Nanobody variants against a Herpetosiphon DUF6915 domain-containing protein

The target was a DUF6915 domain-containing protein from Herpetosiphon.

Target sequence: MSHPYYHARSAAQRWGGVWQDYWPIEHWFDSSKSYCIDPRHRMLLHQPYGIELCLEIFGELWQRPSDHQTVPTELIAIQHIQEDFAGTVPSLEQWFDHTTTPAWLRPSTAIAAMCVERFVGNQADYHSFETWFNRPQRYGDDPRYKLLVLNTFAAFLCEQTLGIVWQRPSDAKQIPTRIIAEAIINRMCGGYIPAPLEILKFTPVKPWMSQGAKALSRQFAEALG

Starting nanobody, numbered sequentially along the chain: EVQLVESGGGLVQPGGSLTLSCAASGFTSYNYYDAWYRQAPGKKRELVAGIFNGIPPYYMDSVKGRFTISRDNAKNSVYLQMNSLRAEDTAVYYCARRDLGGRRSGSGYSSWGQGTLVTVSS

This is the structural model for those sequences.
Amino acid sequence: MSHPYYHARSAAQRWGGVWQDYWPIEHWFDSSKSYCIDPRHRMLLHQPYGIELCLEIFGELWQRPSDHQTVPTELIAIQHIQEDFAGTVPSLEQWFDHTTTPAWLRPSTAIAAMCVERFVGNQADYHSFETWFNRPQRYGDDPRYKLLVLNTFAAFLCEQTLGIVWQRPSDAKQIPTRIIAEAIINRMCGGYIPAPLEILKFTPVKPWMSQGAKALSRQFAEALG
Amino acid sequence: EVQLVESGGGLVQPGGSLTLSCAASGFTSYNYYDAWYRQAPGKKRELVAGIFNGIPPYYMDSVKGRFTISRDNAKNSVYLQMNSLRAEDTAVYYCARRDLGGRRSGSGYSSWGQGTLVTVSS
């Protein structure tokens, strides 16, 4: 398993600064590990949708905290994933290959209408949630891609993207983002909010999911040895 | 617009402790990166510690284990607990906040406080 410290050191060696400059982004990519202890946790972020979220959260140009020099965020994200997967960025199609569809999944693209029904206001108020919850569909028509936004880790990512408190545009009312995100997830998941393991179990574990991580872990052991 | 006000600086003996506070005002979505920087006379401003929601804090190597950054979202405040202070920690300390969110924030708005002086002297 890779440790975000080694990705951060690798980034500093390649683009300059100190490893601490890269820690926020590198740790973020591996934050799904707190939710799942097997290599499938990387399905949540180690792909093009996760790169898009990284750019949204950290900006397109990452300003190094130590010296204010910039590095394109996409390069940091791509290198992290490539170090985990033998120089490749797996596609959503690769990750979802042989994924079975949960019987409880009720995917919908009508997110704003769903929000108005529960929280009142108008559909334009909820555009940011509609964009966020429909984002995986930019990468294909596969309804299983919704699983990336229909879990408790995704609720956390929604807070990182839209803020912990969201302000409704039409009336400036402040509403906890988690309340809205969880209502959307609940509606599409048959009345509950799955943990990541409850959605990842539908994807079989494949050998390529851990090969780069094993290589990086061996390099760490050899450096310590 | 976010305004930052630091407090808590002062004169302290080596080995002593201080707590710096940074009160933020103005509306934010809480999607932001907070940091403490310091600048000693004749030196460049350097990052001391950083904090971002959901990610463990990080520190420059020379302060790790002695300094602790924390954030109280309810009070909209950021703190730096400084223990085991050394003469080389003498500097003006600045609180900074970078508002993060969306792809356009890559060149991000940054707010800085006026600074608070910490002097570590026997």

All structures and binding outcomes described here were predicted by computer, and none was measured.

Mutant 1. With tyrosine in place of Arg98 in the binder's CDR3, predicted affinity was much lower than for the starting design, which remained the running best. Arg98 had only grazed target Leu61 and Gln63, and the mutant could not be placed reliably on the target. Such light contacts did not explain so large a loss.

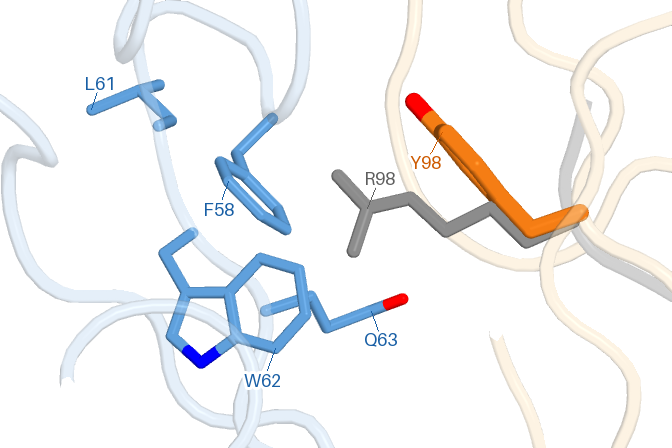
Tyrosine (orange) in place of binder Arg98 (gray), overlaid on the earlier design's pose, with target Phe58, Leu61, Trp62 and Gln63 in blue. Here and below, any dashes link polar atoms that lie close in one sampled model; a bond that most other predictions lack is treated as absent in the text.

Mutant 2. Serine in place of both Tyr30 in CDR1 and Arg104 in CDR3 gave lower predicted affinity than the running best. Tyr30 had rested against target Ile164, whereas Arg104 had no consistent partner, and the mutant's binding position was uncertain. Losing the ring's hydrophobic contact was a plausible cause, but the edits were not separated.

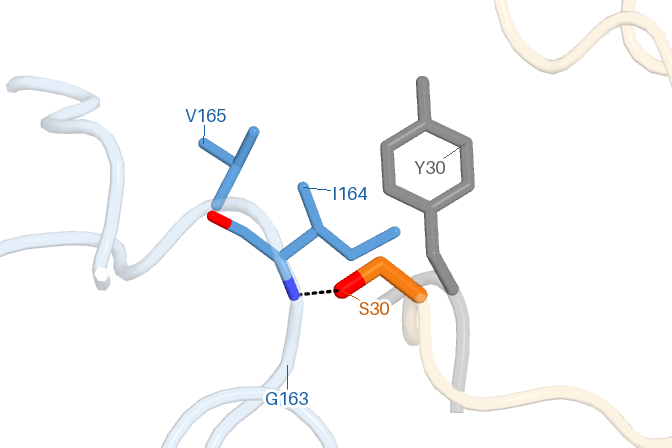
Serine in place of binder Tyr30, with target Gly163, Ile164 and Val165.

Mutant 3. Leucine in place of Ile55 in CDR2 lowered predicted affinity sharply. Isoleucine had nestled against His27 and Trp28 on a target helix, and no dependable pose emerged with leucine. Since the two are equal in size and similarly hydrophobic, the fit may have depended on where the side chain branches.

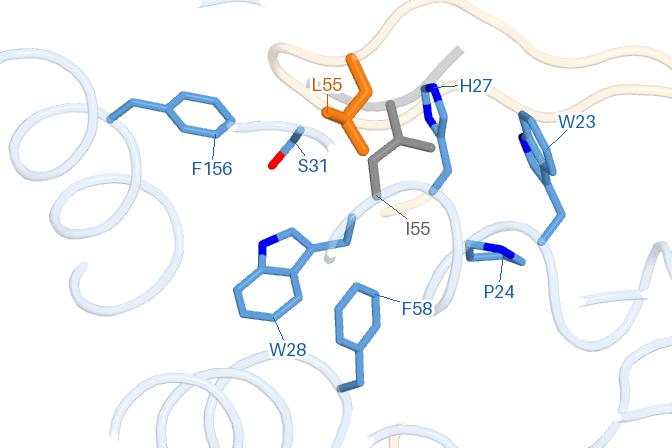
Leucine in place of binder Ile55, with target residues including His27, Trp28 and Phe58.

Mutant 4. Methionine in place of Pro57 in CDR2, together with tyrosine in place of Gly106 in CDR3, left predicted affinity far lower. Pro57 had made no lasting contact, and Gly106 had brushed target Gly59, Glu60 and Leu61. A bulky ring might have crowded that stretch, but the mutant's contacts were unresolved and the pair alone could not show which edit mattered.

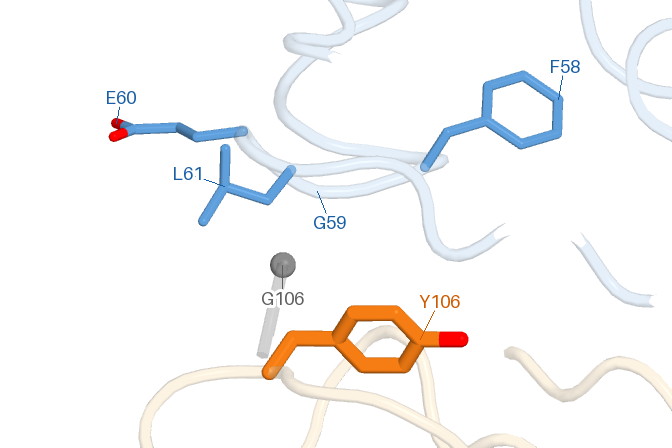
Tyrosine in place of binder Gly106, overlaid on the earlier pose, with target Phe58, Gly59, Glu60 and Leu61.

Mutant 5. With aspartate in place of Tyr33 in CDR1 and arginine in place of Tyr59 in CDR2, predicted affinity was much lower. Tyr33 had lain against target Pro65, and the backbone of Tyr59 had hydrogen-bonded to target Gln20. The mutant had no trustworthy pose. A small charged group would be expected to suit proline's nonpolar ring poorly, though either edit could have been responsible.

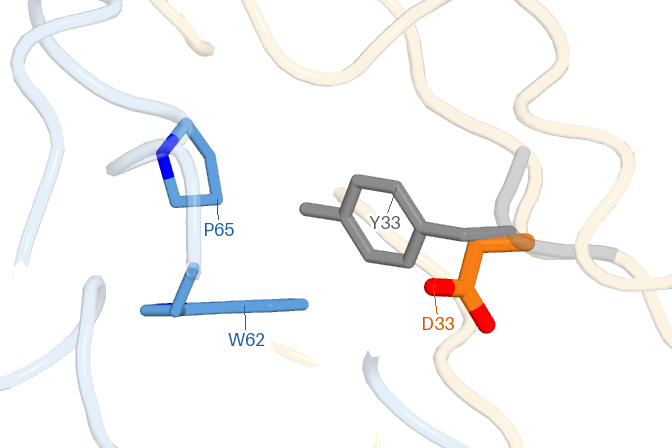
Aspartate in place of binder Tyr33, overlaid on the earlier pose, with target Trp62 and Pro65.

Mutant 6. Methionine in place of binder Pro57, this time alone, made predicted affinity far lower. This edit was therefore enough for a large loss without mutant 4's tyrosine. Contacts offered no explanation, as proline had no steady partner and the new complex was uncertain. Proline restricts the backbone, so it may have held CDR2 in shape for its neighbours to reach the target.

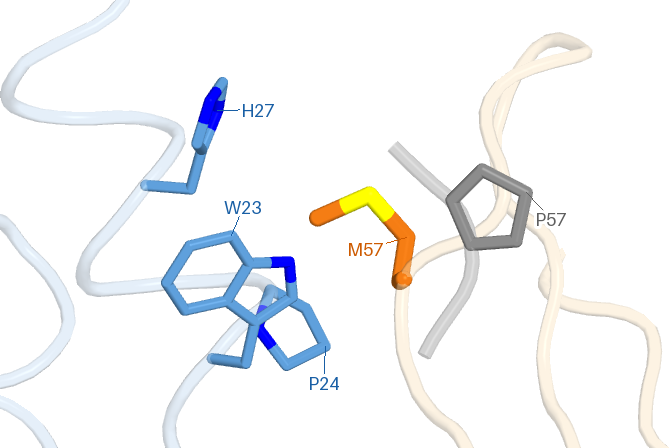
Methionine in place of binder Pro57, overlaid on the earlier pose, with target Trp23, Pro24 and His27.

Mutant 7. Tyrosine in place of Arg103 in CDR3 lowered predicted affinity. The arginine had lightly touched target Leu55, Glu56, Gly59 and Glu60, while the tyrosine's position could not be established. A positive charge near two glutamates may have supplied attraction even without a stable salt bridge.

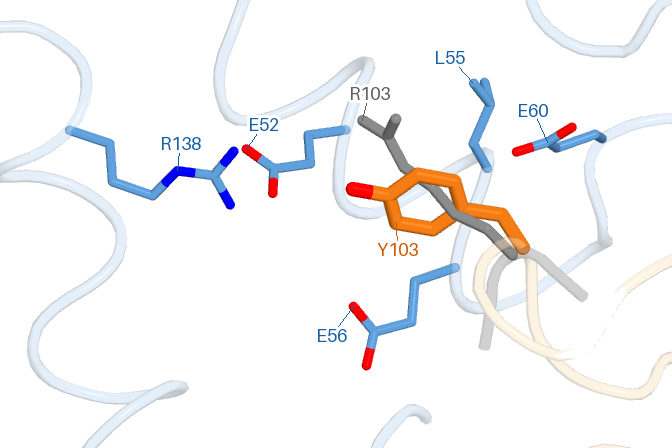
Tyrosine in place of binder Arg103, with target Glu52, Leu55, Glu56, Glu60 and Arg138.

Mutant 8. Glutamate in place of Ser29 in CDR1 and aspartate in place of Gly101 in CDR3 produced much lower predicted affinity. Ser29 had skimmed target Gly163 and Ile164, Gly101 had no regular contact, and the mutant lacked a convincing pose. Added negative charge, added bulk or lost glycine flexibility could each have contributed.

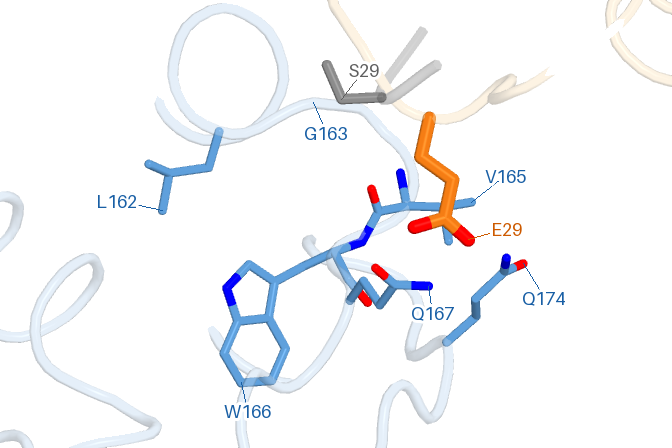
Glutamate in place of binder Ser29, overlaid on the earlier pose, with target residues including Leu162, Gly163, Val165 and Gln174.

Mutant 9. For serine in place of Tyr30 in CDR1 with tyrosine in place of Phe52 in CDR2, predicted affinity was lower. Tyr30 had contacted target Ile164, and Phe52 had sat against target Ile57 and Phe58. The new contacts were uncertain, but a hydroxyl may have been unwelcome on that nonpolar patch. The serine edit, shared with mutant 2, could equally have explained the loss.

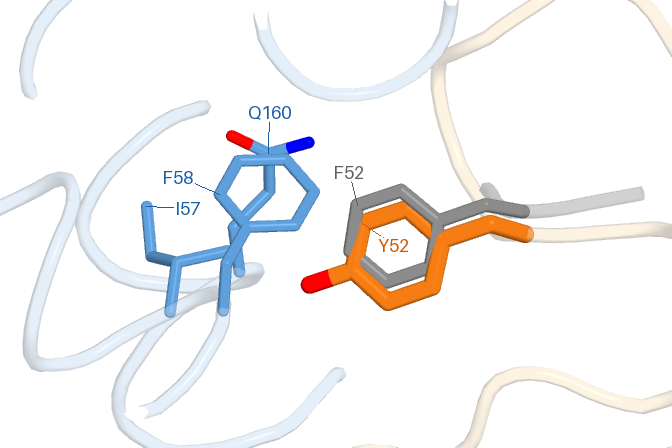
Tyrosine in place of binder Phe52, with target Ile57, Phe58 and Gln160.

Mutant 10. Glycine in place of binder Arg103 gave lower predicted affinity, so the starting design was still the running best. The edit removed the side chain that had brushed target Glu56 and Glu60, and no reliable pose resulted. Losses with both tiny glycine and bulky tyrosine pointed to charge more than size.

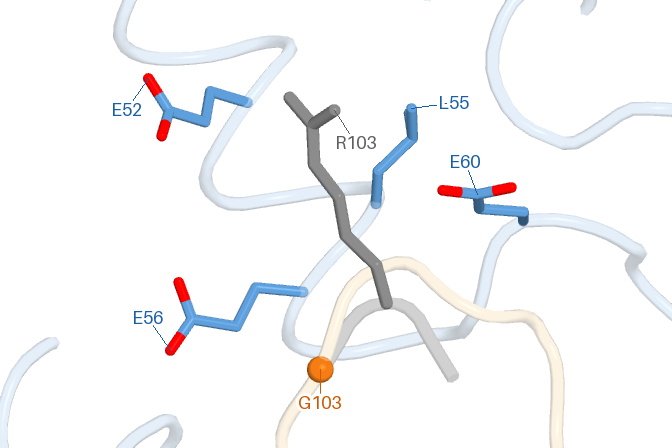
Glycine in place of binder Arg103, with target Glu52, Leu55, Glu56 and Glu60.

Mutant 11. With arginine in place of Asn53 in CDR2, predicted affinity was higher, and this mutant became the running best. Asn53 had hydrogen-bonded through its backbone to target Gln160. Arginine instead lay against target Phe156 and Ile164 and formed a salt bridge with Glu159, which apparently outweighed the like charge of nearby target Arg178. Elsewhere, binder Met60 gained contact with target Gln20, while binder Trp112 lost contact with target His68.

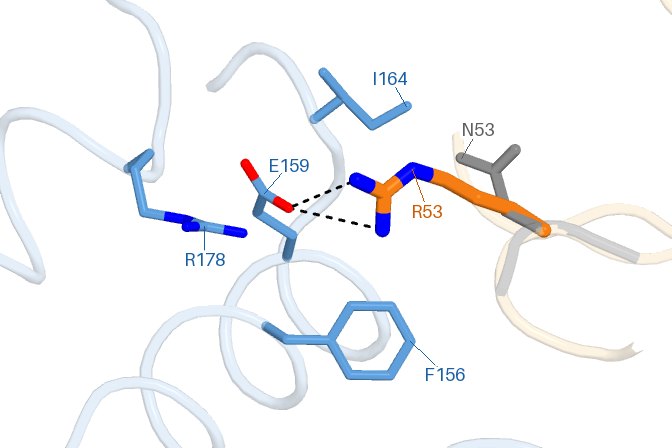
Arginine in place of binder Asn53, with target Phe156, Glu159, Ile164 and Arg178.

Mutant 12. Glutamate in place of Pro56 in CDR2 took predicted affinity higher than that of mutant 11, and the edit was carried forward. Glutamate kept the backbone hydrogen bond to target Trp23 and the packing against His27, and added packing against Trp23, a possible source of the gain. Binder Asn31 also moved its hydrogen bond from the backbone of target Ile57 to that of Gln160, against which it now rested, and binder Leu100 met target Phe58.

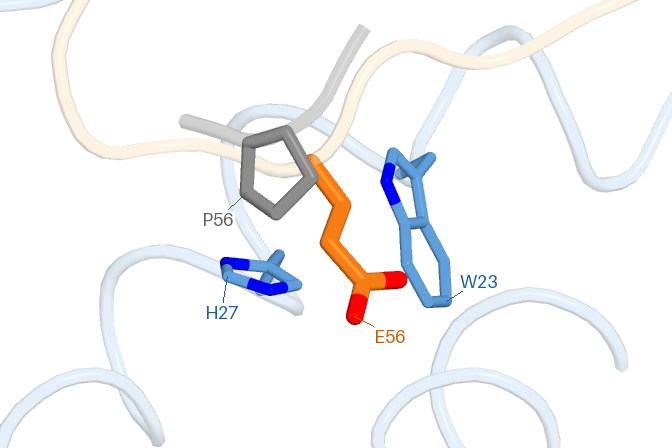
Glutamate in place of binder Pro56, with target Trp23 and His27.

Mutant 13. Proline in place of Tyr32 in CDR1 and valine in place of Tyr109 in CDR3 yielded higher predicted affinity than mutant 12, and both joined the running best. Neither tyrosine had held a steady contact, nor did the proline, and valine only grazed target Gln63. In CDR1, however, Phe27 gained packing against target Gln174, Ser29 a backbone-to-backbone hydrogen bond with target Ile164, and Asn31 a hydrogen bond to the backbone of target Glu159. Binder Arg53 and Arg98 lost their packing against target Ile164 and Gln63, respectively. The benefit seemed indirect, perhaps through loop shape, and could not be assigned to either edit.

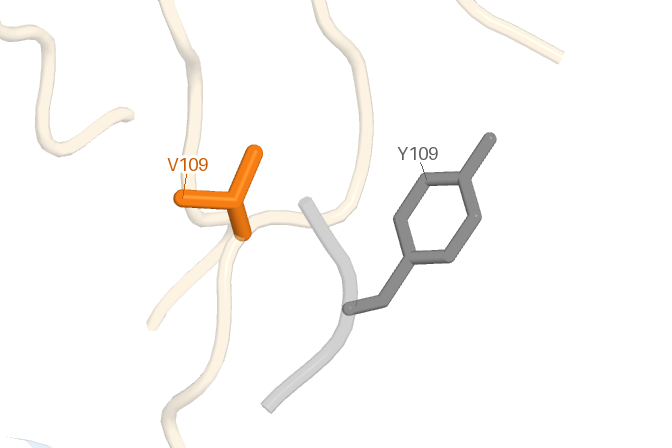
Valine in place of binder Tyr109, with the old binder overlaid on the new pose and no target residue near enough to draw.

Mutant 14. Alanine in place of binder Val109 left predicted affinity about the same, and the running best kept valine. The faint touch on target Gln63 disappeared, as did the three CDR1 contacts gained in mutant 13. This suggested that neither the valine nor those contacts were essential to that gain.

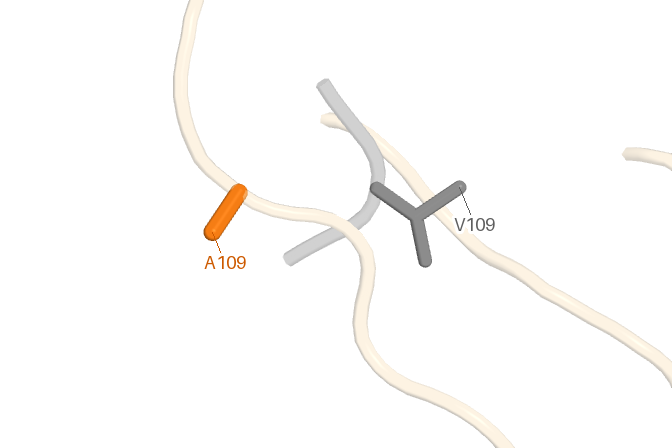
Alanine in place of binder Val109, with the old binder overlaid on the new pose and no target residue within drawing range.

The best design overall was mutant 13, with far higher predicted affinity than the start and a confidently modelled interface. It carried arginine in place of Asn53, glutamate in place of Pro56, proline in place of Tyr32 and valine in place of Tyr109.

Final sequence: EVQLVESGGGLVQPGGSLTLSCAASGFTSYNPYDAWYRQAPGKKRELVAGIFRGIEPYYMDSVKGRFTISRDNAKNSVYLQMNSLRAEDTAVYYCARRDLGGRRSGSGVSSWGQGTLVTVSS

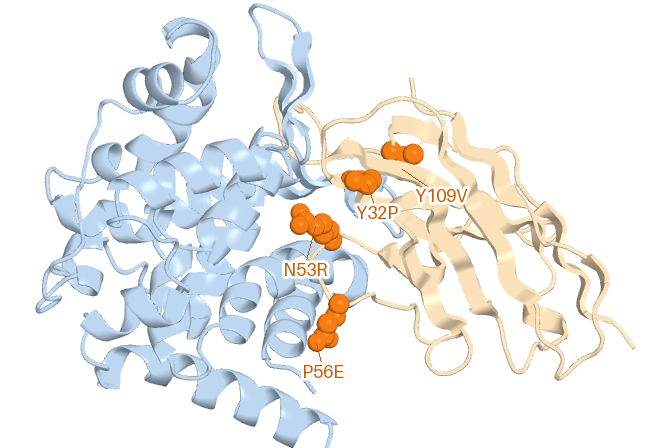
The final complex, with the target pale blue, the binder pale orange and the side chains that differ from the start as orange spheres.

The predictions favored a binder with CDR2 closely fitted to the target's helices. Binder Phe52 and Ile55 offered nonpolar side chains to target Ile57, Phe58, His27 and Trp28, binder Glu56 and Tyr58 covered target Trp23, and the long, positive Arg53 reached target Glu159. Binder Tyr33, Tyr37 and Leu47 surrounded target Pro65, while CDR1 and CDR3 hydrogen-bonded to the target's backbone.

On the binder, the predictions also favored keeping proline at 57 and arginine at 98 and 103, despite their sparse starting contacts, and accepted valine or alanine at 109 alongside Pro32. They disfavored even leucine at 55. On the weaker evidence of paired edits, they also argued against removing the rings at 30 and 33, adding a hydroxyl at 52, or placing acidic side chains at 29 and 101.